# Mutating a helical minibinder against a Bacillota iron chaperone

The surface this binder covered was a stretch of β-sheet and its flanking loops on an iron chaperone from Bacillota, where hydrophobic side chains lay among lysines and other polar groups. Every structure and outcome here was computed by prediction, and nothing was measured in an assay.

Target sequence, possibly a single domain of the protein: MSVVHDFLLDIVDPDNQQKMAALTTYVNEQFPNLVPVIKWNQLMYTDHDTFILGISLAKAHFALAPEAITINLKASDIKAAGYAYTDNIIKIKWNQDIKYDLLNEIISFNIVDKQDATTFFRK

Starting binder, 69 residues: EEEEEELEEQIDFLQDLLWSLMQGGFRDDSSFSSFFSSFSGGSSSSSSIEDIIQALVELIKRLDEAIEE

Folding the sequences together gives this model.
Amino acid sequence: MSVVHDFLLDIVDPDNQQKMAALTTYVNEQFPNLVPVIKWNQLMYTDHDTFILGISLAKAHFALAPEAITINLKASDIKAAGYAYTDNIIKIKWNQDIKYDLLNEIISFNIVDKQDATTFFRK
Amino acid sequence: EEEEEELEEQIDFLQDLLWSLMQGGFRDDSSFSSFFSSFSGGSSSSSSIEDIIQALVELIKRLDEAIEE
Repeated sequence: MSVVHDFLLDIVDPDNQQKMAALTTYVNEQFPNLVPVIKWNQLMYTDHDTFILGISLAKAHFALAPEAITINLKASDIKAAGYAYTDNIIKIKWNQDIKYDLLNEIISFNIVDKQDATTFFRK
Repeated sequence: EEEEEELEEQIDFLQDLLWSLMQGGFRDDSSFSSFFSSFSGGSSSSSSIEDIIQALVELIKRLDEAIEE
């Protein structure tokens, strides 16, 4: 019945499904106040009605969408982790290790920076 | 293969565009409830941005299906 379970069912490859299950379990355990929702097949973690982190799926990779300012601030760390990124997404190939310290830093920054936010996405 | 890399680059670009459009179309929404109300069907019957977002989701899916396994 969980939103995260439904998201995982879209992942056909069982190894990729297990990797995303580990990622989403980590997020749930480390940030238990985040509320997951799905819109347009994207998983979105929210806190106090504001967007914290999105996840998009593809056959070759998944993408983390933490909003552009967070990517800009952490670009050196993202590059050091070996991930490609654009203005709005961080690309992680399924065969790459997930750098959980970086994931934690991204989520933690957004929670604190947006604690007084009045809009879902940053302006 | 070179063709798969090109498709992956297109998917990256389109996923970036998708997130940009979702953020741009709902940037001034005041709450989570306002965001989800936009897709409930009763309050936003003329929203072309939602149609564009959905079309982009479908396009990404079709390109992704073209990648060799």

The binder's first helix lay against the sheet, with its Trp19 among target Gln42, Met44, Phe51, Gly54, Ala65 and Ile89. Its second helix brought phenylalanines toward target Lys39 and Phe120, and its third touched target Trp40 and Lys59. Each mutant was built on the current lead, initially this starting binder, and compared with it.

1. The predicted binding call for S30Y with D64E was a loss. In a binder loop, Tyr30 made a backbone hydrogen bond to target Phe120, while Glu64 kept the aspartate's contacts with target Ala58 and Lys59. Binder Glu8 left target Ala60, but other contacts formed, so the interface offered no clear explanation. Both mutations were dropped.

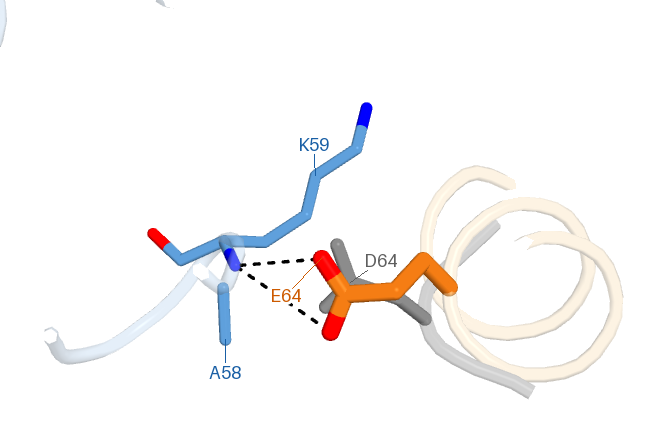
D64E beside target Ala58 and Lys59, with the old side chain gray, the new one orange and target residues blue. In every panel, a dashed line is a polar contact in that particular model; some don't hold up in repeat predictions, and the text doesn't count them.

2. W19I, Q23L and I53M together impaired predicted binding and were discarded. Binder Trp19 had packed against six target residues and hydrogen-bonded to target Ser56, whereas isoleucine reached only target Ala65 and Asn88. Leu23 and Met53 kept their predecessors' packing on target Phe121 and Trp40, respectively. The likeliest cause was losing the broad indole ring and its NH donor, though that change was not tested alone.

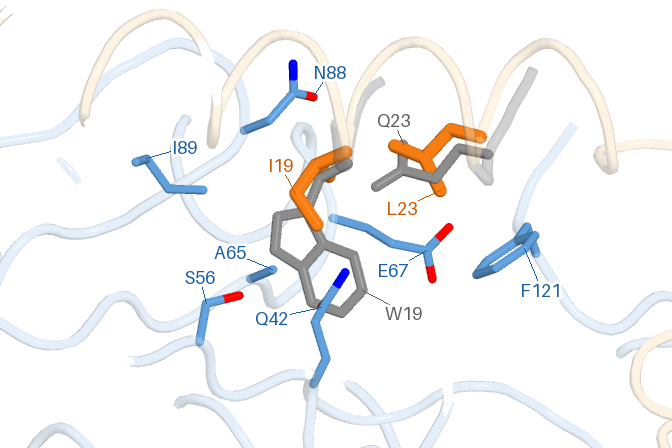
W19I and Q23L with target Gln42, Ser56, Ala65, Glu67, Asn88, Ile89 and Phe121.

3. S30E was modeled next, and it appeared to leave binding unaffected. Serine had only grazed target Thr118 and Thr119, and glutamate did little more, suggesting that this loop position had no partner for a charge. The current lead stayed.

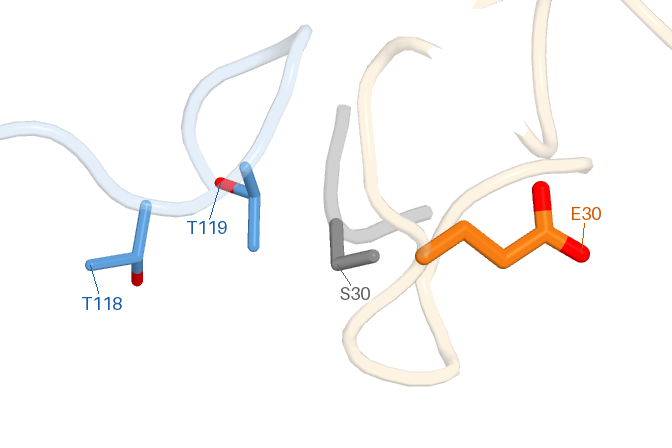
S30E near target Thr118 and Thr119.

4. The computed verdict on Q15I, S31N and F35Q was sharply reduced binding, and the mutant was rejected. It could not be placed reliably on the target, so only the old contacts were informative. Binder Gln15 had hydrogen-bonded to target His61 and the Leu57 backbone, which an isoleucine side chain cannot do. Binder Phe35 had packed on target Lys39, Trp40, Met44, Phe120 and Phe121, a largely nonpolar patch less suited to glutamine. Either loss seemed more serious than replacing the peripheral Ser31.

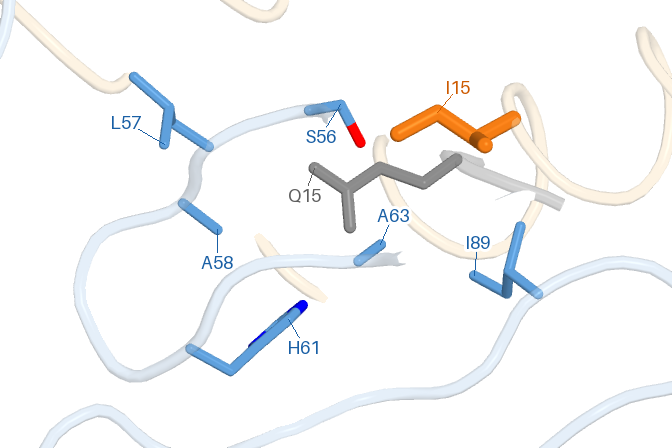
Q15I with target Ser56, Leu57, Ala58, His61, Ala63 and Ile89.

5. With F26S, S31Y and F36L, the predicted grip was about as tight as before. Binder Phe26 had rested on target Trp40, and binder Phe36 on target Val37 and Lys39, yet none of the new residues held a lasting contact. Those two rings were apparently dispensable, perhaps helped by binder Val57 settling onto target Trp40 and Asn41. The mutations were not kept.

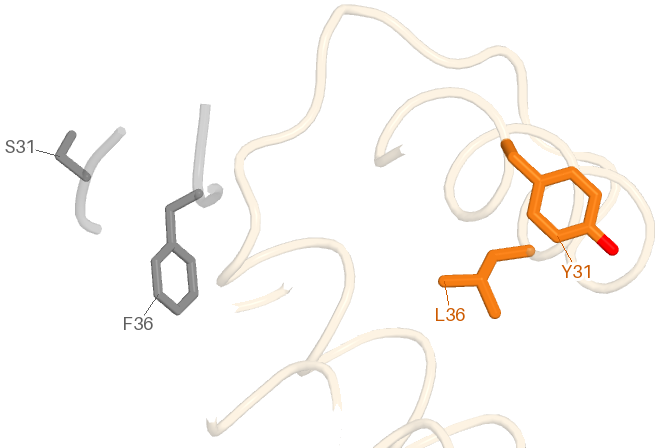
F36L and S31Y, with the old binder laid onto the new pose and no target residue near enough to draw.

6. As a result of F39R and V57A, predicted affinity was neither gained nor lost. Arginine gave up binder Phe39's packing on target Lys39, while Ala57, in the third helix, packed on the target Trp40 that valine had only brushed. The changes may have offset each other or simply mattered little, and neither was retained.

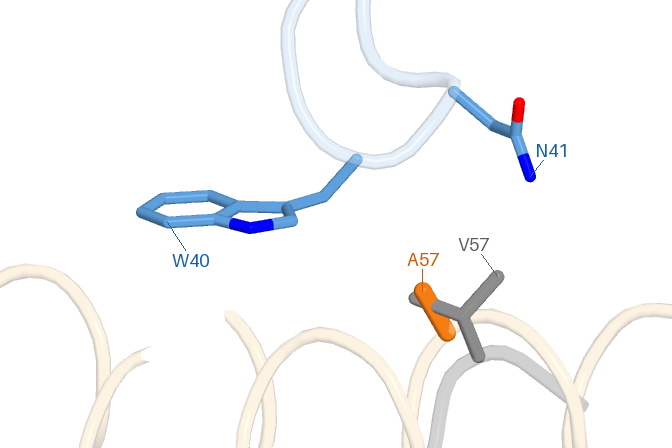
V57A beside target Trp40 and Asn41.

7. For D12T, Q15R and F32V, the predicted call was no change. Thr12 traded the aspartate's salt bridge with target Lys91 for a hydrogen bond, and binder Glu8 took up a bridge to that lysine. Arg15 lost the bond to target His61 but kept the one to the Leu57 backbone and packed on target Ser56 and Ile89, so a long donor seemed acceptable there. Val32 lost the phenylalanine's contacts with target Val37, Asp49 and Phe120. The current lead stood.

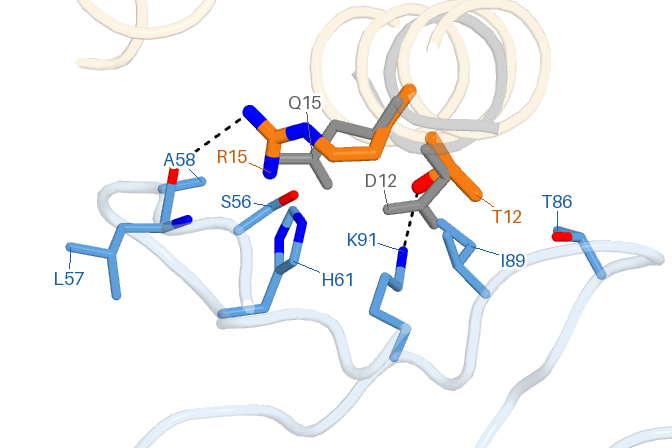
Q15R and D12T with target Ser56, Leu57, His61, Thr86, Ile89 and Lys91.

8. F32M, F35W and F36W, all in the second helix, did not appreciably move predicted binding. Met32 still reached target Asp49 and Phe120, and Trp36 still reached target Val37. Trp35 kept target Lys39, Phe120 and Phe121 but lost Trp40 and Met44. This face seemed to tolerate other bulky hydrophobes without rewarding them, and the set was left behind.

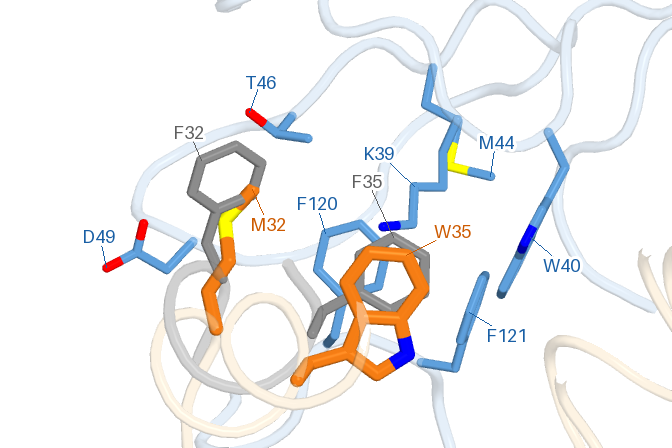
F35W and F32M with target Lys39, Trp40, Met44, Asp49, Phe120 and Phe121.

9. The next model carried D16P, D29R and I53S, which appeared to impair binding severely and were discarded. No trustworthy pose emerged. Binder Asp16 had hydrogen-bonded to target Thr86 and Asn88, and proline would remove those bonds while probably distorting the first helix. Serine would also weaken binder Ile53's packing on target Trp40, whereas Asp29 had hardly touched the target. Proline was the main suspect, without being isolated.

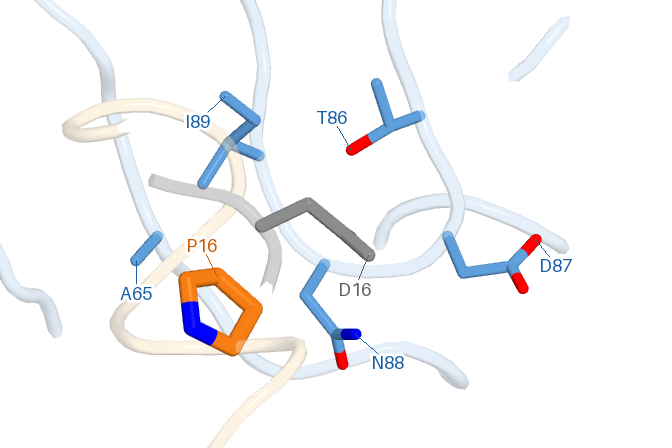
D16P near target Thr86, Asp87, Asn88 and Ile89, with the mutant laid onto the earlier design's pose.

10. The verdict on D12F with S48D was improved predicted binding, and this mutant became the current lead. Binder Asp12 had engaged only target Lys91, but phenylalanine spread across target His61, Thr86, Ile89 and Lys91. Binder Glu9 supplied a replacement salt bridge to the lysine, and binder Gln23 gained a hydrogen bond to target Asn88. Loop position 48 had no stable contact before or after, so burying more nonpolar surface at position 12 was the more plausible source of the gain.

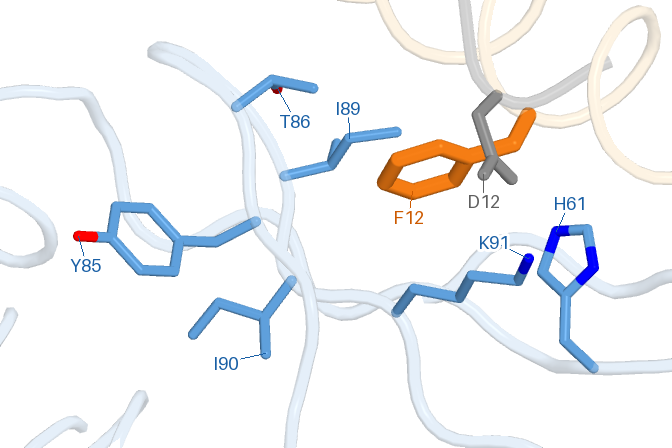
D12F with target His61, Tyr85, Thr86, Ile89, Ile90 and Lys91.

11. The E4N mutant's predicted grip was tighter than before, and it became the current lead. Neither residue at this early first-helix position held on to the target. At the binder's far end, Asp64 gained a backbone hydrogen bond and Glu69 a salt bridge, both to target Lys59, while binder Phe12 left target His61. No direct contact explained the gain, although trimming a very acidic terminus might have helped indirectly.

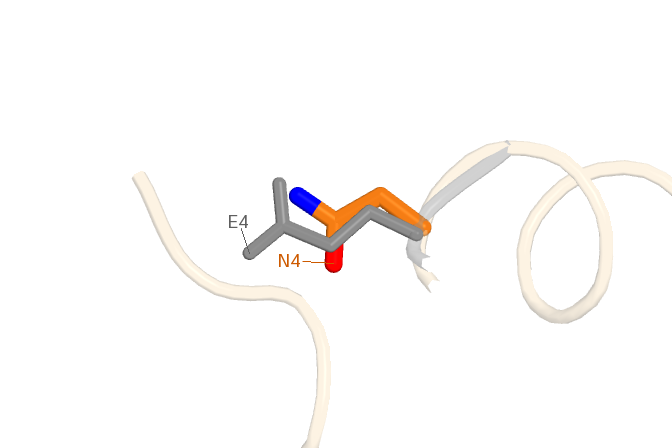
E4N, with no target residue near enough to draw.

12. As a result of R27M, F32K and D64W, a great deal of predicted affinity was lost, and the current lead stayed. Met27 gave up the arginine's packing on target Lys123, and Lys32 lost the phenylalanine's on target Asp49 and Phe120. Trp64 packed on target Leu57, Ala58 and Lys59 but lacked the aspartate's hydrogen bonds to Lys59. Binder Phe12 also slipped off target Tyr85. Since similar contact losses at positions 27 and 32 had been tolerated earlier, suspicion fell on position 64, though the new charge at 32 could also have contributed.

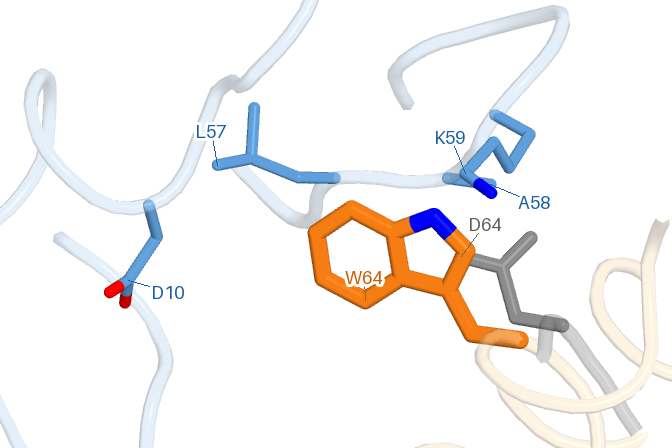
D64W with target Asp10, Leu57, Ala58 and Lys59.

13. The computed call for V57L was no change, and it was not adopted here. Leucine packed on target Trp40, as valine did in the current lead, so the extra carbon found no new partner. A few binder contacts with target Lys39 and Lys59 lapsed without evident cost.

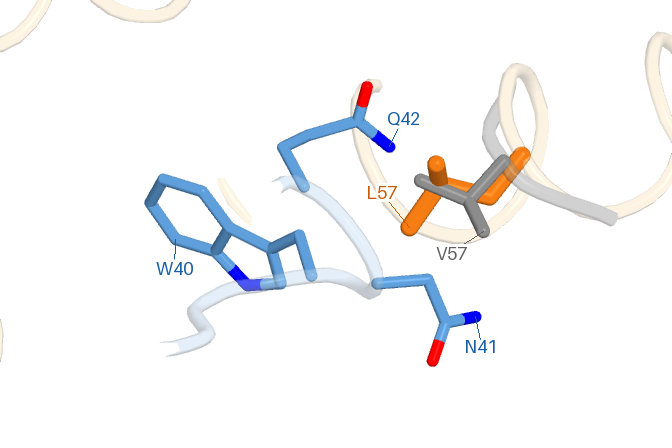
V57L beside target Trp40, Asn41 and Gln42.

14. F39I left predicted binding about where it was. Isoleucine lost the ring's packing on target Lys39 and nothing else changed, which suggested that this second-helix contact contributed little. The current lead was unchanged.

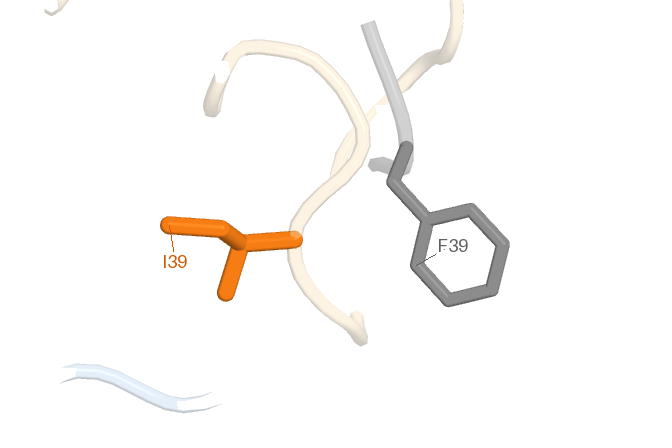
F39I, with the old binder laid onto the new pose and no target residue near enough to draw.

15. F39D, when modeled, appeared to leave binding unaffected and was also passed over. Aspartate might have paired with target Lys39, but it made no persistent contact. With arginine, isoleucine and aspartate all tolerated, binder position 39 looked indifferent to chemistry.

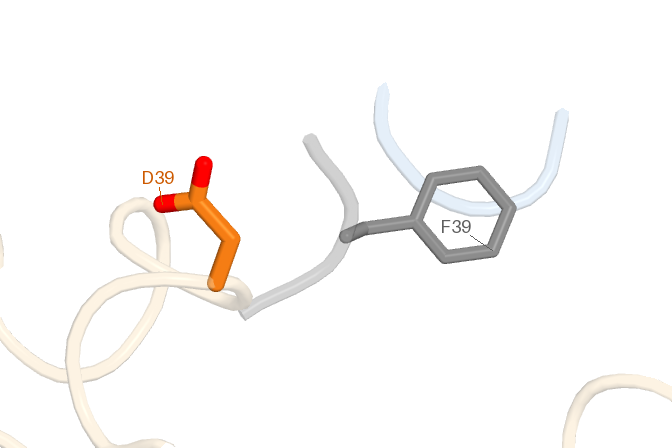
F39D, with the old binder laid onto the new pose and no target residue near enough to draw.

16. The predicted verdict on E1S, E2A and V57L was improved binding, and all three entered the current lead. Positions 1 and 2 made no lasting target contact in either form, and Leu57 again packed on target Trp40. Binder Ile11 gained target His61, while binder Phe35 lost target Lys39 and Met44. Because V57L alone had been neutral, the gain probably involved the two terminal mutations. As with E4N, removing negative charge was a possible reason that the contacts could not confirm.

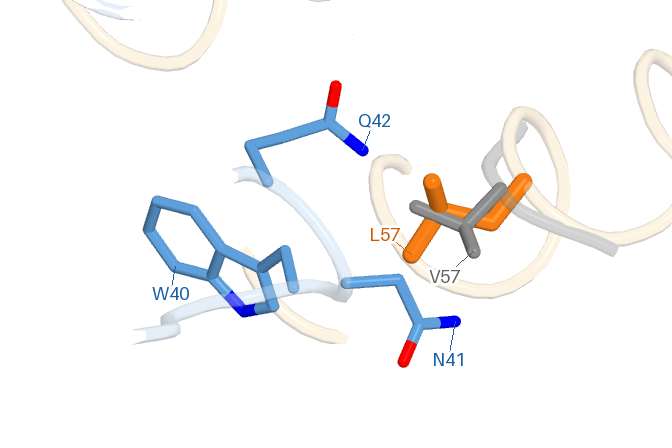
V57L with target Trp40, Asn41 and Gln42.

17. With F12Q and D16Q, the predicted grip was looser than before, and both were dropped. Gln12 kept target Thr86 and Lys91 but lost the ring's packing on target Tyr85 and Ile89. Gln16 preserved the hydrogen bonds to target Thr86 and Asn88 and added one to the Asp87 backbone. That pointed to the missing aromatic ring, although losing the charge at position 16 could not be excluded.

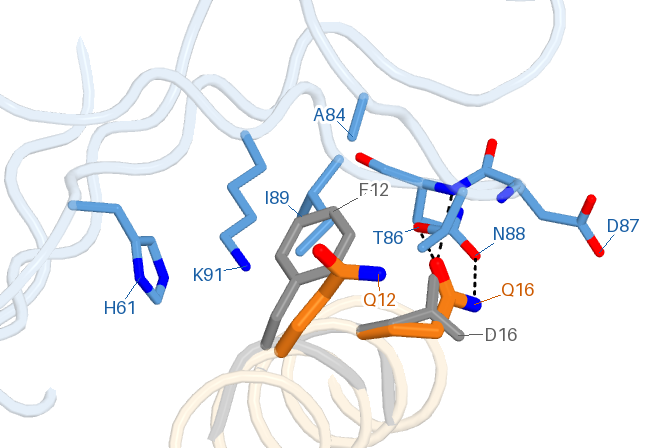
D16Q and F12Q with target His61, Thr86, Asp87, Asn88, Ile89 and Lys91.

The best design overall was mutant 16, carrying E1S, E2A, E4N, D12F, S48D and V57L. It was predicted to bind far better than the starting binder, with a confidently modeled interface.

Final binder: SAENEELEEQIFFLQDLLWSLMQGGFRDDSSFSSFFSSFSGGSSSSSDIEDIIQALLELIKRLDEAIEE

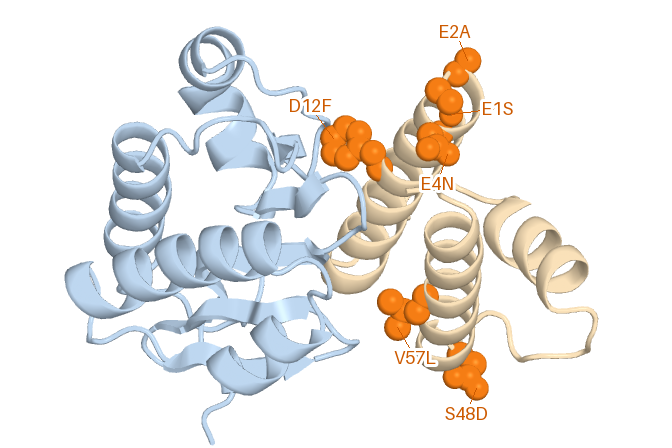
The whole final complex, with the target pale blue, the binder pale orange and side chains that differ from the start as orange spheres.

The predictions favored an interface carried mainly by the binder's first helix. They preferred an aromatic ring at position 12 against target Tyr85, Thr86, Ile89 and Lys91, and tryptophan at 19 on the sheet, bonded to target Ser56. Between these, position 15 suited a long hydrogen-bond donor for the target Leu57 backbone, and 16 suited aspartate facing target Thr86 and Asn88. Hydrophobic binder residues at 22, 53 and 57 covered target Trp40, and binder Asp64 held target Lys59. Fewer glutamates at the binder's N-terminus were also favored, while its positions 26, 36 and 39 were forgiving.

The changes to avoid, all inferred from combined mutations, were shrinking binder Trp19, making position 12 polar again, putting proline in the first helix, removing the donor at 15 together with the aromatic ring at 35, and replacing Asp64 with a larger side chain.